User: The target is ribonuclease VapC: MILVDTSAWIEWLIGSPTGEKLSEHLPEQGEWLVPTMVQLELAKWLTREVGEDKADQVIAFTQVCHVVPLDTEIALAAAESCREHKLATADAIIFATARAQGAMLLTCDAHFEGLPGVTLIEKIRA

The starting antibody Fv, numbered sequentially along each chain, is: VH: QITLKESGPTLVKPTQTLTLTCTVSGFSVSHYFLHWIRQPPGKALEWLGVIQLGNLKEYNAAFMSRLTITKDNSKNQVVLTMNNMDPVDTATYYCARTASLFLYFNYWGQGTLVTVSS VL: DIQMTQSPSSLSASVGDRVTITCKASQDINRFLAWYQQKPGKAPKLLIYDASKLYTGVPDRFSGSGYGTDFTFTISSLQPEDIATYFCQQELSYPLTFGQGTKLEIK

Predicted starting complex, target first:
Amino acid sequence: MILVDTSAWIEWLIGSPTGEKLSEHLPEQGEWLVPTMVQLELAKWLTREVGEDKADQVIAFTQVCHVVPLDTEIALAAAESCREHKLATADAIIFATARAQGAMLLTCDAHFEGLPGVTLIEKIRA
Amino acid sequence: QITLKESGPTLVKPTQTLTLTCTVSGFSVSHYFLHWIRQPPGKALEWLGVIQLGNLKEYNAAFMSRLTITKDNSKNQVVLTMNNMDPVDTATYYCARTASLFLYFNYWGQGTLVTVSS
Amino acid sequence: DIQMTQSPSSLSASVGDRVTITCKASQDINRFLAWYQQKPGKAPKLLIYDASKLYTGVPDRFSGSGYGTDFTFTISSLQPEDIATYFCQQELSYPLTFGQGTKLEIK
Repeated sequence: MILVDTSAWIEWLIGSPTGEKLSEHLPEQGEWLVPTMVQLELAKWLTREVGEDKADQVIAFTQVCHVVPLDTEIALAAAESCREHKLATADAIIFATARAQGAMLLTCDAHFEGLPGVTLIEKIRA
Repeated sequence: QITLKESGPTLVKPTQTLTLTCTVSGFSVSHYFLHWIRQPPGKALEWLGVIQLGNLKEYNAAFMSRLTITKDNSKNQVVLTMNNMDPVDTATYYCARTASLFLYFNYWGQGTLVTVSS
Repeated sequence: DIQMTQSPSSLSASVGDRVTITCKASQDINRFLAWYQQKPGKAPKLLIYDASKLYTGVPDRFSGSGYGTDFTFTISSLQPEDIATYFCQQELSYPLTFGQGTKLEIK
């Protein structure tokens, strides 16, 4: 199981050089873990940047992956991660979801660097 | 290096079924959209269809009754099957790749000319 | 289906000339338009995506502009190697559709 966080989703969706590099680490659909927090962040970004039609297409794809809702156990673990790892709320929820599911976290966000179970793909600047 | 290559027959008789294979390297067919596009001699490009993530497919309505697109992730291949070929289907057939969001074609195969005649 | 109407159908110009080709969509496609160059016997080559973004490795004499339904492709100073057919493609929705092309020749 691999959790692809919002930053990695965006790089891959737009086909950036970073997206090309991270694509080697992407799971097959049956092993693709999607937290509802990632769906929230994707829906906001996509609707703002590219409009509702494309946002709906991406969200429809996430719904055939393994969607994990924010429940009480993940919320409480995320509160601990905020304190222990100095993570912002959204990042802490994403990290806690990966830990609860035993999933590897694939990210382009440097805030996760050095945390257990994280694969960081550094952004490629032109 | 990213490459796509079409392979299959170059001559098909009317009514026969065309099968073309696109073999890719440098990326996985499971993580990108793979499209089939054809170009009749001297004419505009025609989009035939796509196989998307999760084996989701979209076909051009003009061809959908005789068109099938499948993929084999283990072989990194996408296959076009087109039934009931007619001389008007004579064209160069391309496979091409897009990302999921921006549907521009930055990687194309070299194309294969398929002639349909008796 | 979104129809892409391109003009002119053919164009003859001299080396160093500024060349302009237009593409019109039958409905609003936001910025989701690509421009391609195709030489005889070759696959199309992407030049411009998202109406105005230059693809990697493409010379900066090529440019694009537009939003909604009206789009323009420009070659600022025509070079001999620019002999080709140029066409647009809408990136928004299936079926993906292409302009019929503008054949560009050098005088």

Model: Every structure and outcome here is inferred from computational predictions rather than measured.

User: Tighter or looser binding after VH L53F/Y107F with VL R31T/F32M?

Model: Neither, really, in the prediction, so the starting design stays. VH F53 rests against target W12 and F61 as leucine does, and VH F107 gives up only a faint touch on target E20. VL T31 loses the hydrogen bond to the target's E49 backbone, while VL M32 loses most of the packing on target V50 and K54. Those contacts seem dispensable in this combination.

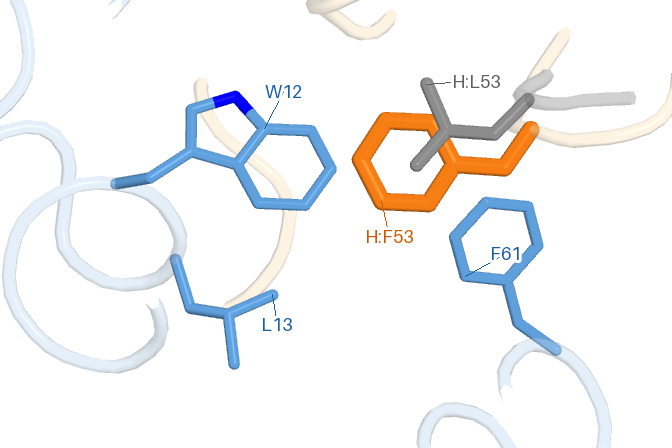
VH L53F beside target W12, L13 and F61, with the old side chain gray, the new one orange and the target's residues blue. Throughout, dashed lines are the polar contacts of just the one model drawn; the text goes by what most predictions agree on, which may be fewer bonds.

User: True or false: with VH S100P, the antibody no longer binds as well as the starting design.

Model: False; it is predicted to bind better, and becomes the best design so far. Serine at this CDR-H3 position only brushes target W12 and L13, whereas proline packs against both. Its nonpolar ring probably suits these hydrophobic neighbours and may also steady the loop.

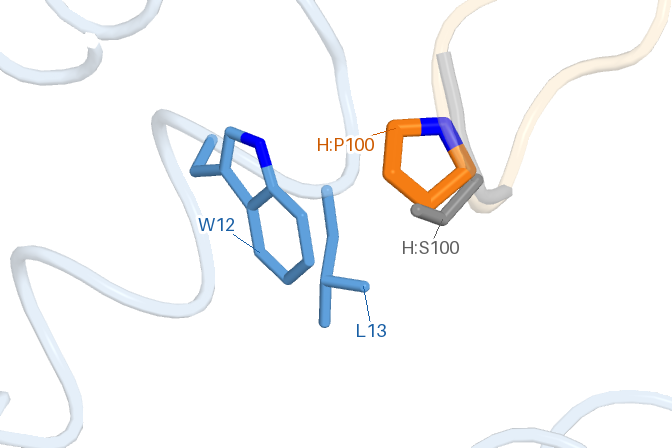
VH S100P beside target W12 and L13.

User: Is the VL N30R/L92D candidate a weaker or stronger partner for the target?

Model: Stronger, the prediction suggests, and both substitutions carry forward. In CDR-L1, VL R30 hydrogen-bonds to the target's V50 backbone, where asparagine has no lasting contact. In CDR-L3, VL D92 turns a glancing contact with target K54 into a hydrogen bond through its own backbone, while VH L101 lets go of that lysine. The new polar contacts may outweigh this loss, but neither substitution can be credited alone.

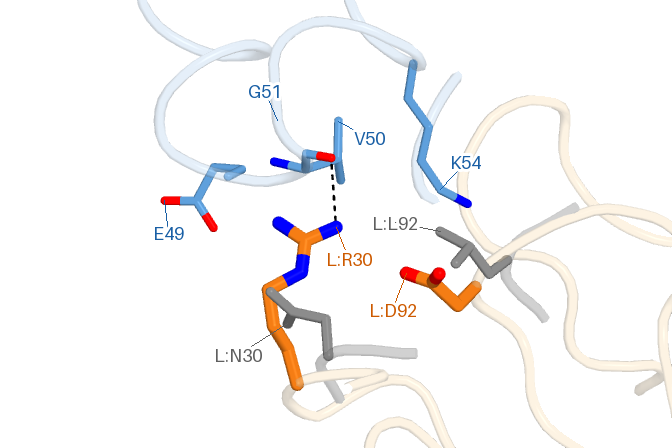
VL N30R/L92D near target E49, V50, G51 and K54.

User: Is VH G54M a gain-of-affinity substitution?

Model: No, predicted affinity is essentially unchanged, so glycine stays. This CDR-H2 glycine just grazes target Q29, while methionine lies against target Q29 and V64. There is evidently room for a side chain, but filling it brings no clear benefit here.

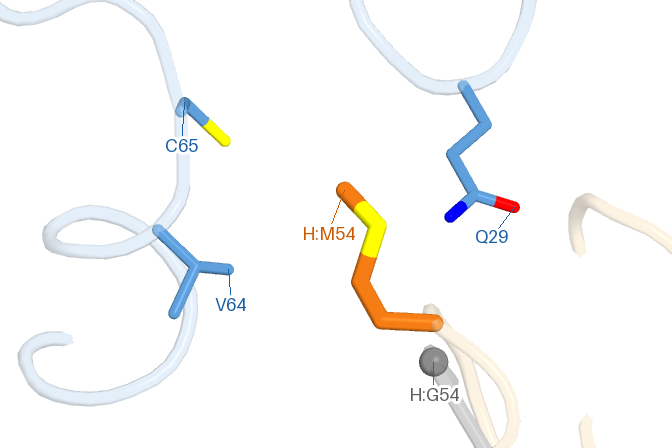
VH G54M near target Q29, V64 and C65.

User: Is the VH F102M candidate a stronger binder than the best design so far?

Model: No, it is modelled as equivalent and is not adopted. In CDR-H3, phenylalanine contacts target I14 and V50, and methionine keeps only I14. A flexible hydrophobic side chain seems to serve about as well as the ring.

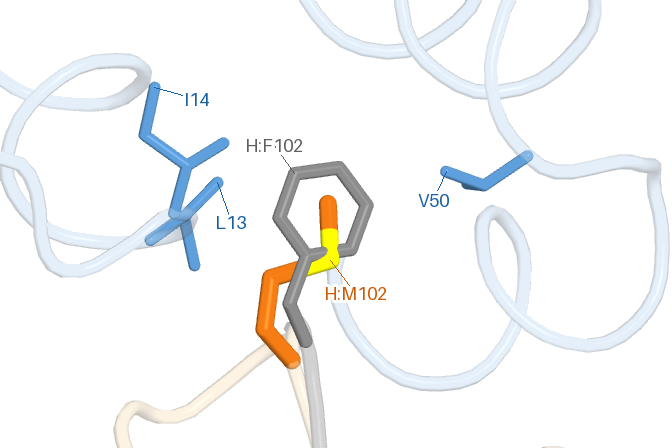
VH F102M beside target L13, I14 and V50.

User: I'm worried VH S30G/P100I/L101V/N106S might wreck binding. Should I be?

Model: No, it is predicted to leave binding about the same, and the best design so far stands. VH G30 loses the hydrogen bond to target E28. VH I100 still covers target W12 and L13 and adds a backbone bond to L13. VH V101 keeps target L13 and V50, trades target W45 and L46 for I14, and gains a backbone bond to target K54 as VL D92 loses its own. VH position 106 stays out of contact. Gains and losses may be cancelling.

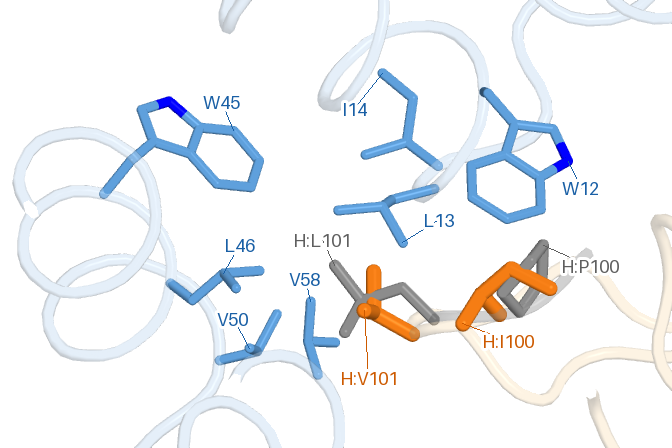
VH P100I/L101V among target W12, L13, I14, W45, L46 and V50.

User: Tighter or looser binding after VH L101I?

Model: Looser, by prediction, so leucine stays. Isoleucine preserves the backbone bond to target L13 and the packing on target L13, L46 and V50. It exchanges target W45 for V58 and adds a backbone bond to target K54. These contacts do not readily explain the decline; even an isomer is not automatically a safe replacement.

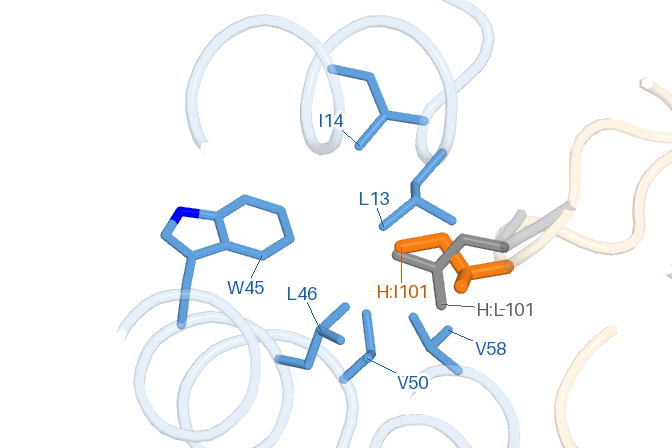
VH L101I among target L13, W45, L46, V50 and V58.

User: True or false: with VH H31Y and VL R30F, the antibody no longer binds as well as the best design so far.

Model: True, it is expected to bind less well, and both are dropped. In CDR-H1, VH Y31 keeps its backbone bond to target W12, but its other hydrogen bond moves from the target's P27 backbone to L26, and neighbouring VH Y32 stops packing against target S23. VL F30 cannot supply arginine's hydrogen bond to the target's V50 backbone. Either substitution could be responsible.

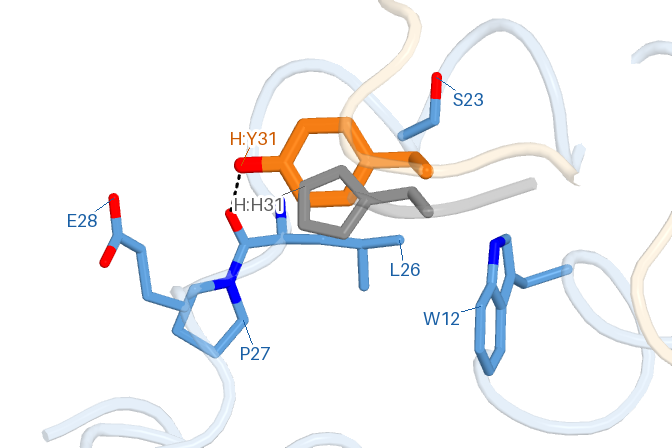
VH H31Y beside target W12, S23, L26 and P27.

User: Is the VH L103Y candidate a weaker or stronger partner for the target?

Model: Apparently neither, as modelled, so leucine remains. Leucine skims target K54 and tyrosine skims target Q57, while VH L101 regains a backbone bond to target K54. This CDR-H3 side chain seems too peripheral for the swap to matter.

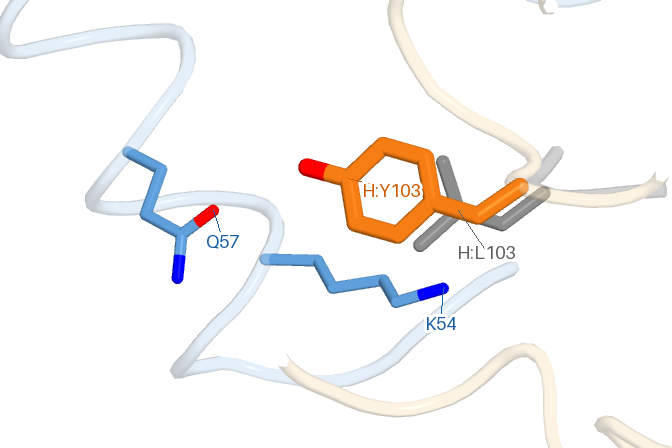
VH L103Y near target K54 and Q57.

User: Is VL I29V a gain-of-affinity substitution?

Model: No, computed affinity is about the same, and it is not kept. Neither side chain at this CDR-L1 position makes lasting contact with the target. Nearby VL F32 loses its packing against target V50, apparently at little cost.

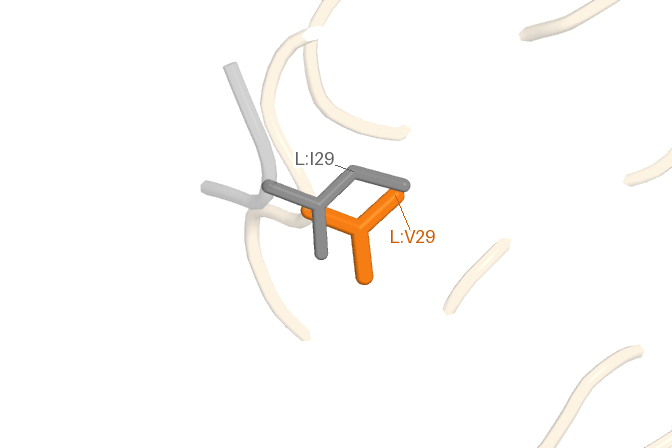
VL I29V, with no target residue close enough to be drawn.

User: Is the VH S30R/L53P candidate a stronger binder than the best design so far?

Model: No, it is predicted to be equivalent, so neither substitution carries forward. VH R30 replaces serine's hydrogen bond to target E28 with a salt bridge and packing. VH P53 still sits against target W12 and F61, and VH L56 now meets F61 too, while VL D92 loses its bond to target K54. A new salt bridge need not bring a net gain, perhaps because pairing charges means stripping water from them.

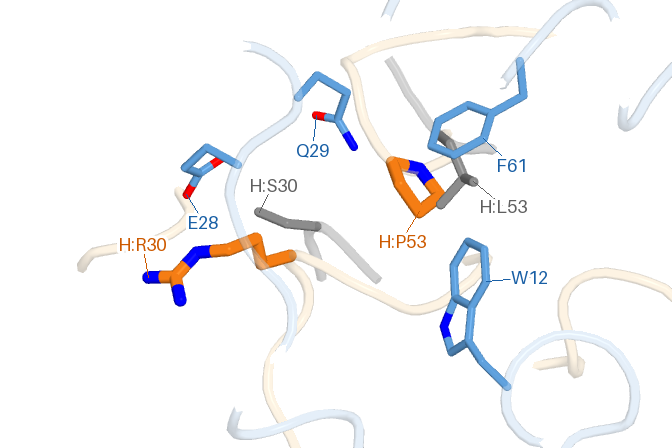
VH S30R/L53P near target W12, E28, Q29 and F61.

User: I'm worried VH R97F might wreck binding. Should I be?

Model: Yes, binding is predicted to worsen, so arginine stays. At the base of CDR-H3, VH R97 forms a salt bridge with target E20. Phenylalanine has no charge to offer and finds no stable contact instead, which suggests that this charge pair matters.

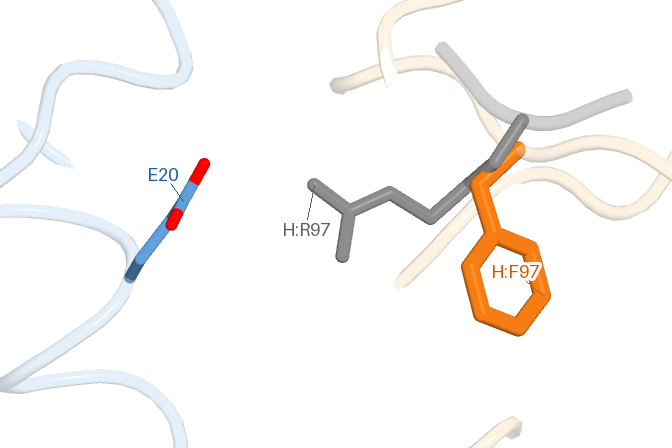
VH R97F near target E20.

User: Tighter or looser binding after VH L53I/P100E/L101I with VL D92P?

Model: Far looser, by prediction, and the candidate is discarded. VH I53 retains target W12 and F61. VH E100 gains a backbone bond to target L13 but loses target W12, and brings a charge to a hydrophobic patch. VH I101 keeps much of leucine's packing, though it is unfavorable alone. VL P92 loses the backbone bond to target K54. The glutamate is a plausible contributor, but its share cannot be separated.

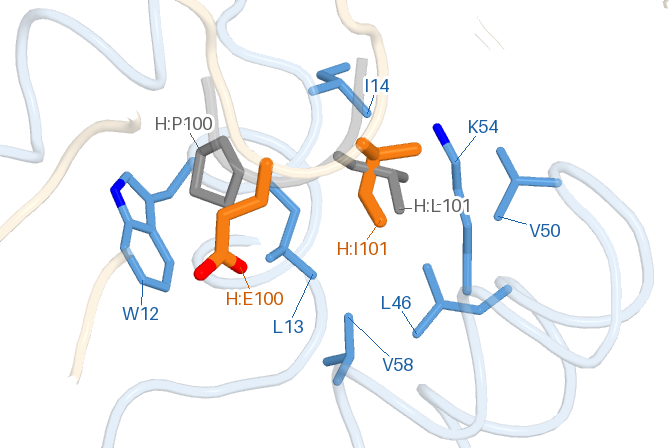
VH P100E/L101I among target W12, L13, L46, V50 and K54.

User: True or false: with VH L53D/L101V, the antibody no longer binds as well as the best design so far.

Model: True, predicted binding is much weaker, and both leucines stay. VH D53 leaves target W12 and F61 and only grazes target Q29. VH V101 holds target L13 and V50 but loses W45 and L46. Valine appears in an earlier neutral combination, so suspicion leans toward aspartate, a poor partner for aromatic rings, although neither is isolated here.

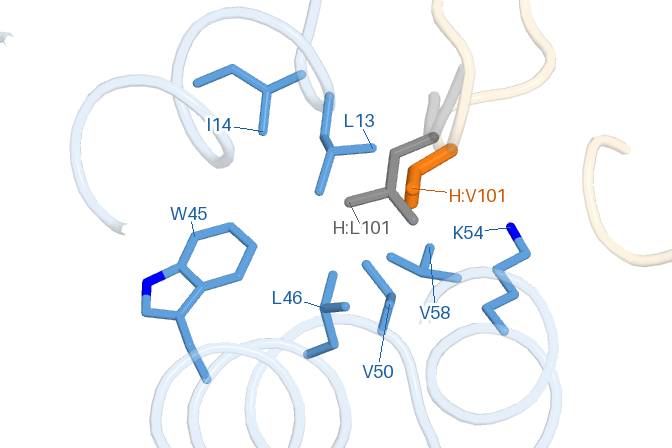
VH L101V among target L13, W45, L46 and V50.

User: Is the VH N106K candidate a weaker or stronger partner for the target?

Model: Apparently neither, in the prediction, so asparagine stays. Lysine reaches from CDR-H3 to hydrogen-bond with the target's G15 backbone, where asparagine has no regular partner. VH Y32 gains a hydrogen bond to target S23, and VL D92 loses its bond to target K54. The polar contacts seem to rearrange without net benefit.

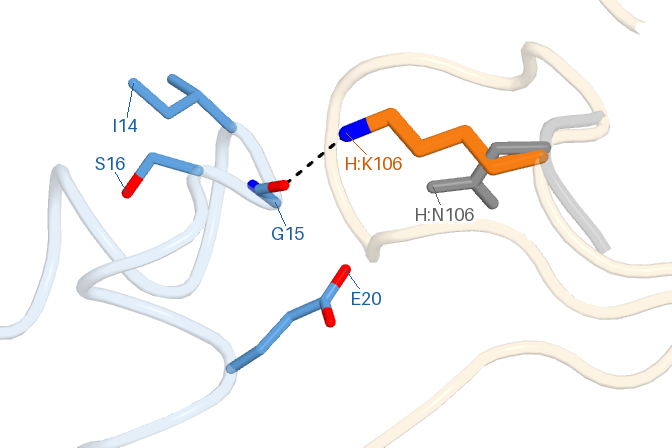
VH N106K near target I14, G15, S16 and E20.

User: Is VH V29L a gain-of-affinity substitution?

Model: Yes, predicted affinity improves, making this the best design so far. Neither valine nor leucine at this CDR-H1 position engages the target directly. However, VH H31 now packs against target W12, and VH Y104 hydrogen-bonds to the target's I14 backbone. The effect is presumably indirect, with leucine adjusting how the binding loops sit.

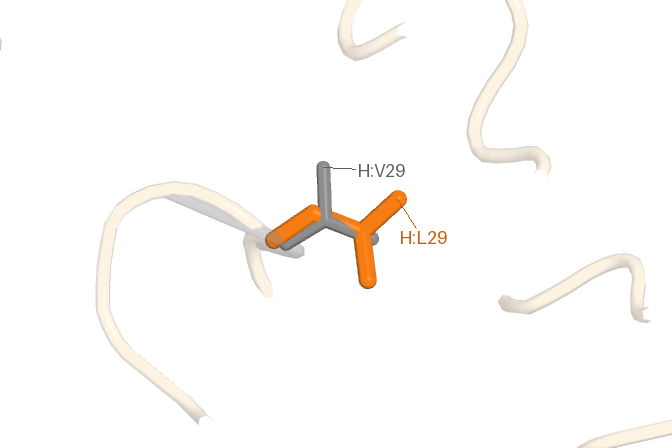
VH V29L, with no target residue near enough to be drawn.

User: Is the VH G54M/L56K/A99S/F102M candidate a stronger binder than the best design so far?

Model: Yes, it is modelled as stronger, and all the substitutions are kept. VH S99 hydrogen-bonds to the target's L13 backbone, where alanine only brushes that stretch. VH M54 rests on target Q29, VH M102 keeps target I14 but loses a backbone bond to L13, and VH position 56 remains out of contact. VL R30 gains a salt bridge with target D53, which also comes near the like-charged VL D92. Each methionine is neutral alone in an earlier design, so the serine is an appealing explanation, but VH L56K or the combination could matter too.

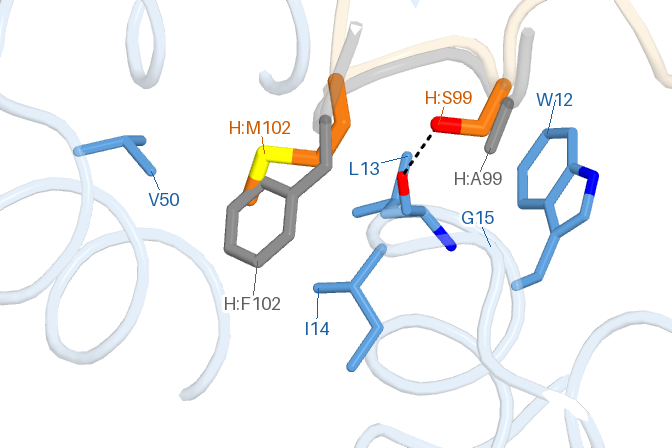
VH A99S/F102M beside target W12, L13, I14, G15 and V50.

User: Which design is best overall?

Model: The one carrying VH V29L/G54M/L56K/A99S/S100P/F102M and VL N30R/L92D. It is predicted to bind far better than the starting design, with a confidently modelled interface.

Its sequence is: VH: QITLKESGPTLVKPTQTLTLTCTVSGFSLSHYFLHWIRQPPGKALEWLGVIQLMNKKEYNAAFMSRLTITKDNSKNQVVLTMNNMDPVDTATYYCARTSPLMLYFNYWGQGTLVTVSS VL: DIQMTQSPSSLSASVGDRVTITCKASQDIRRFLAWYQQKPGKAPKLLIYDASKLYTGVPDRFSGSGYGTDFTFTISSLQPEDIATYFCQQEDSYPLTFGQGTKLEIK

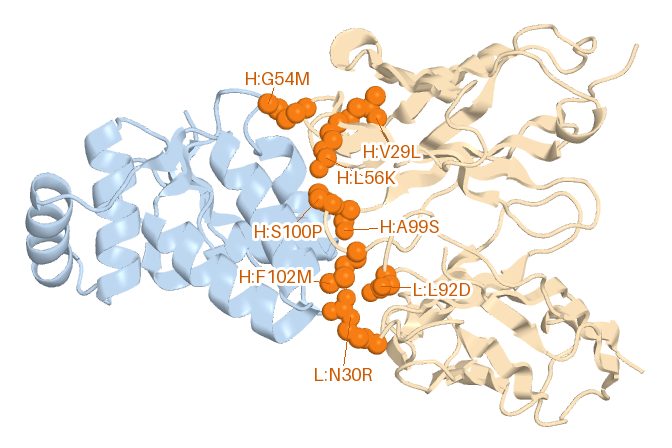
The whole final complex, with the target pale blue, the binder pale orange and the side chains that differ from the start as orange spheres.

User: What does this target want from a binder?

Model: The predictions favor nonpolar side chains on its hydrophobic surface: proline at VH 100 against target W12 and L13, leucine at VH 101 against target L13, L46 and V50, and phenylalanine or methionine at VH 102 against target I14. VH 53 should cover target W12 and F61, as leucine does and as phenylalanine and proline do in neutral combinations.

Around that core, they favor arginine at VH 97 for target E20. The best design also offers hydrogen bonds to the target's backbone from VH H31, S99 and Y104 and VL R30, though their separate contributions are unknown. Leucine at VH 29 appears to help from behind the interface.

They argue against losing the salt bridge to target E20 and against isoleucine at VH 101. From combinations only, they also discourage acidic residues at VH 53 or 100, and VH H31Y together with VL R30F. Extra contacts at the rim, as with VH G54M or N106K alone, do not by themselves improve predicted binding.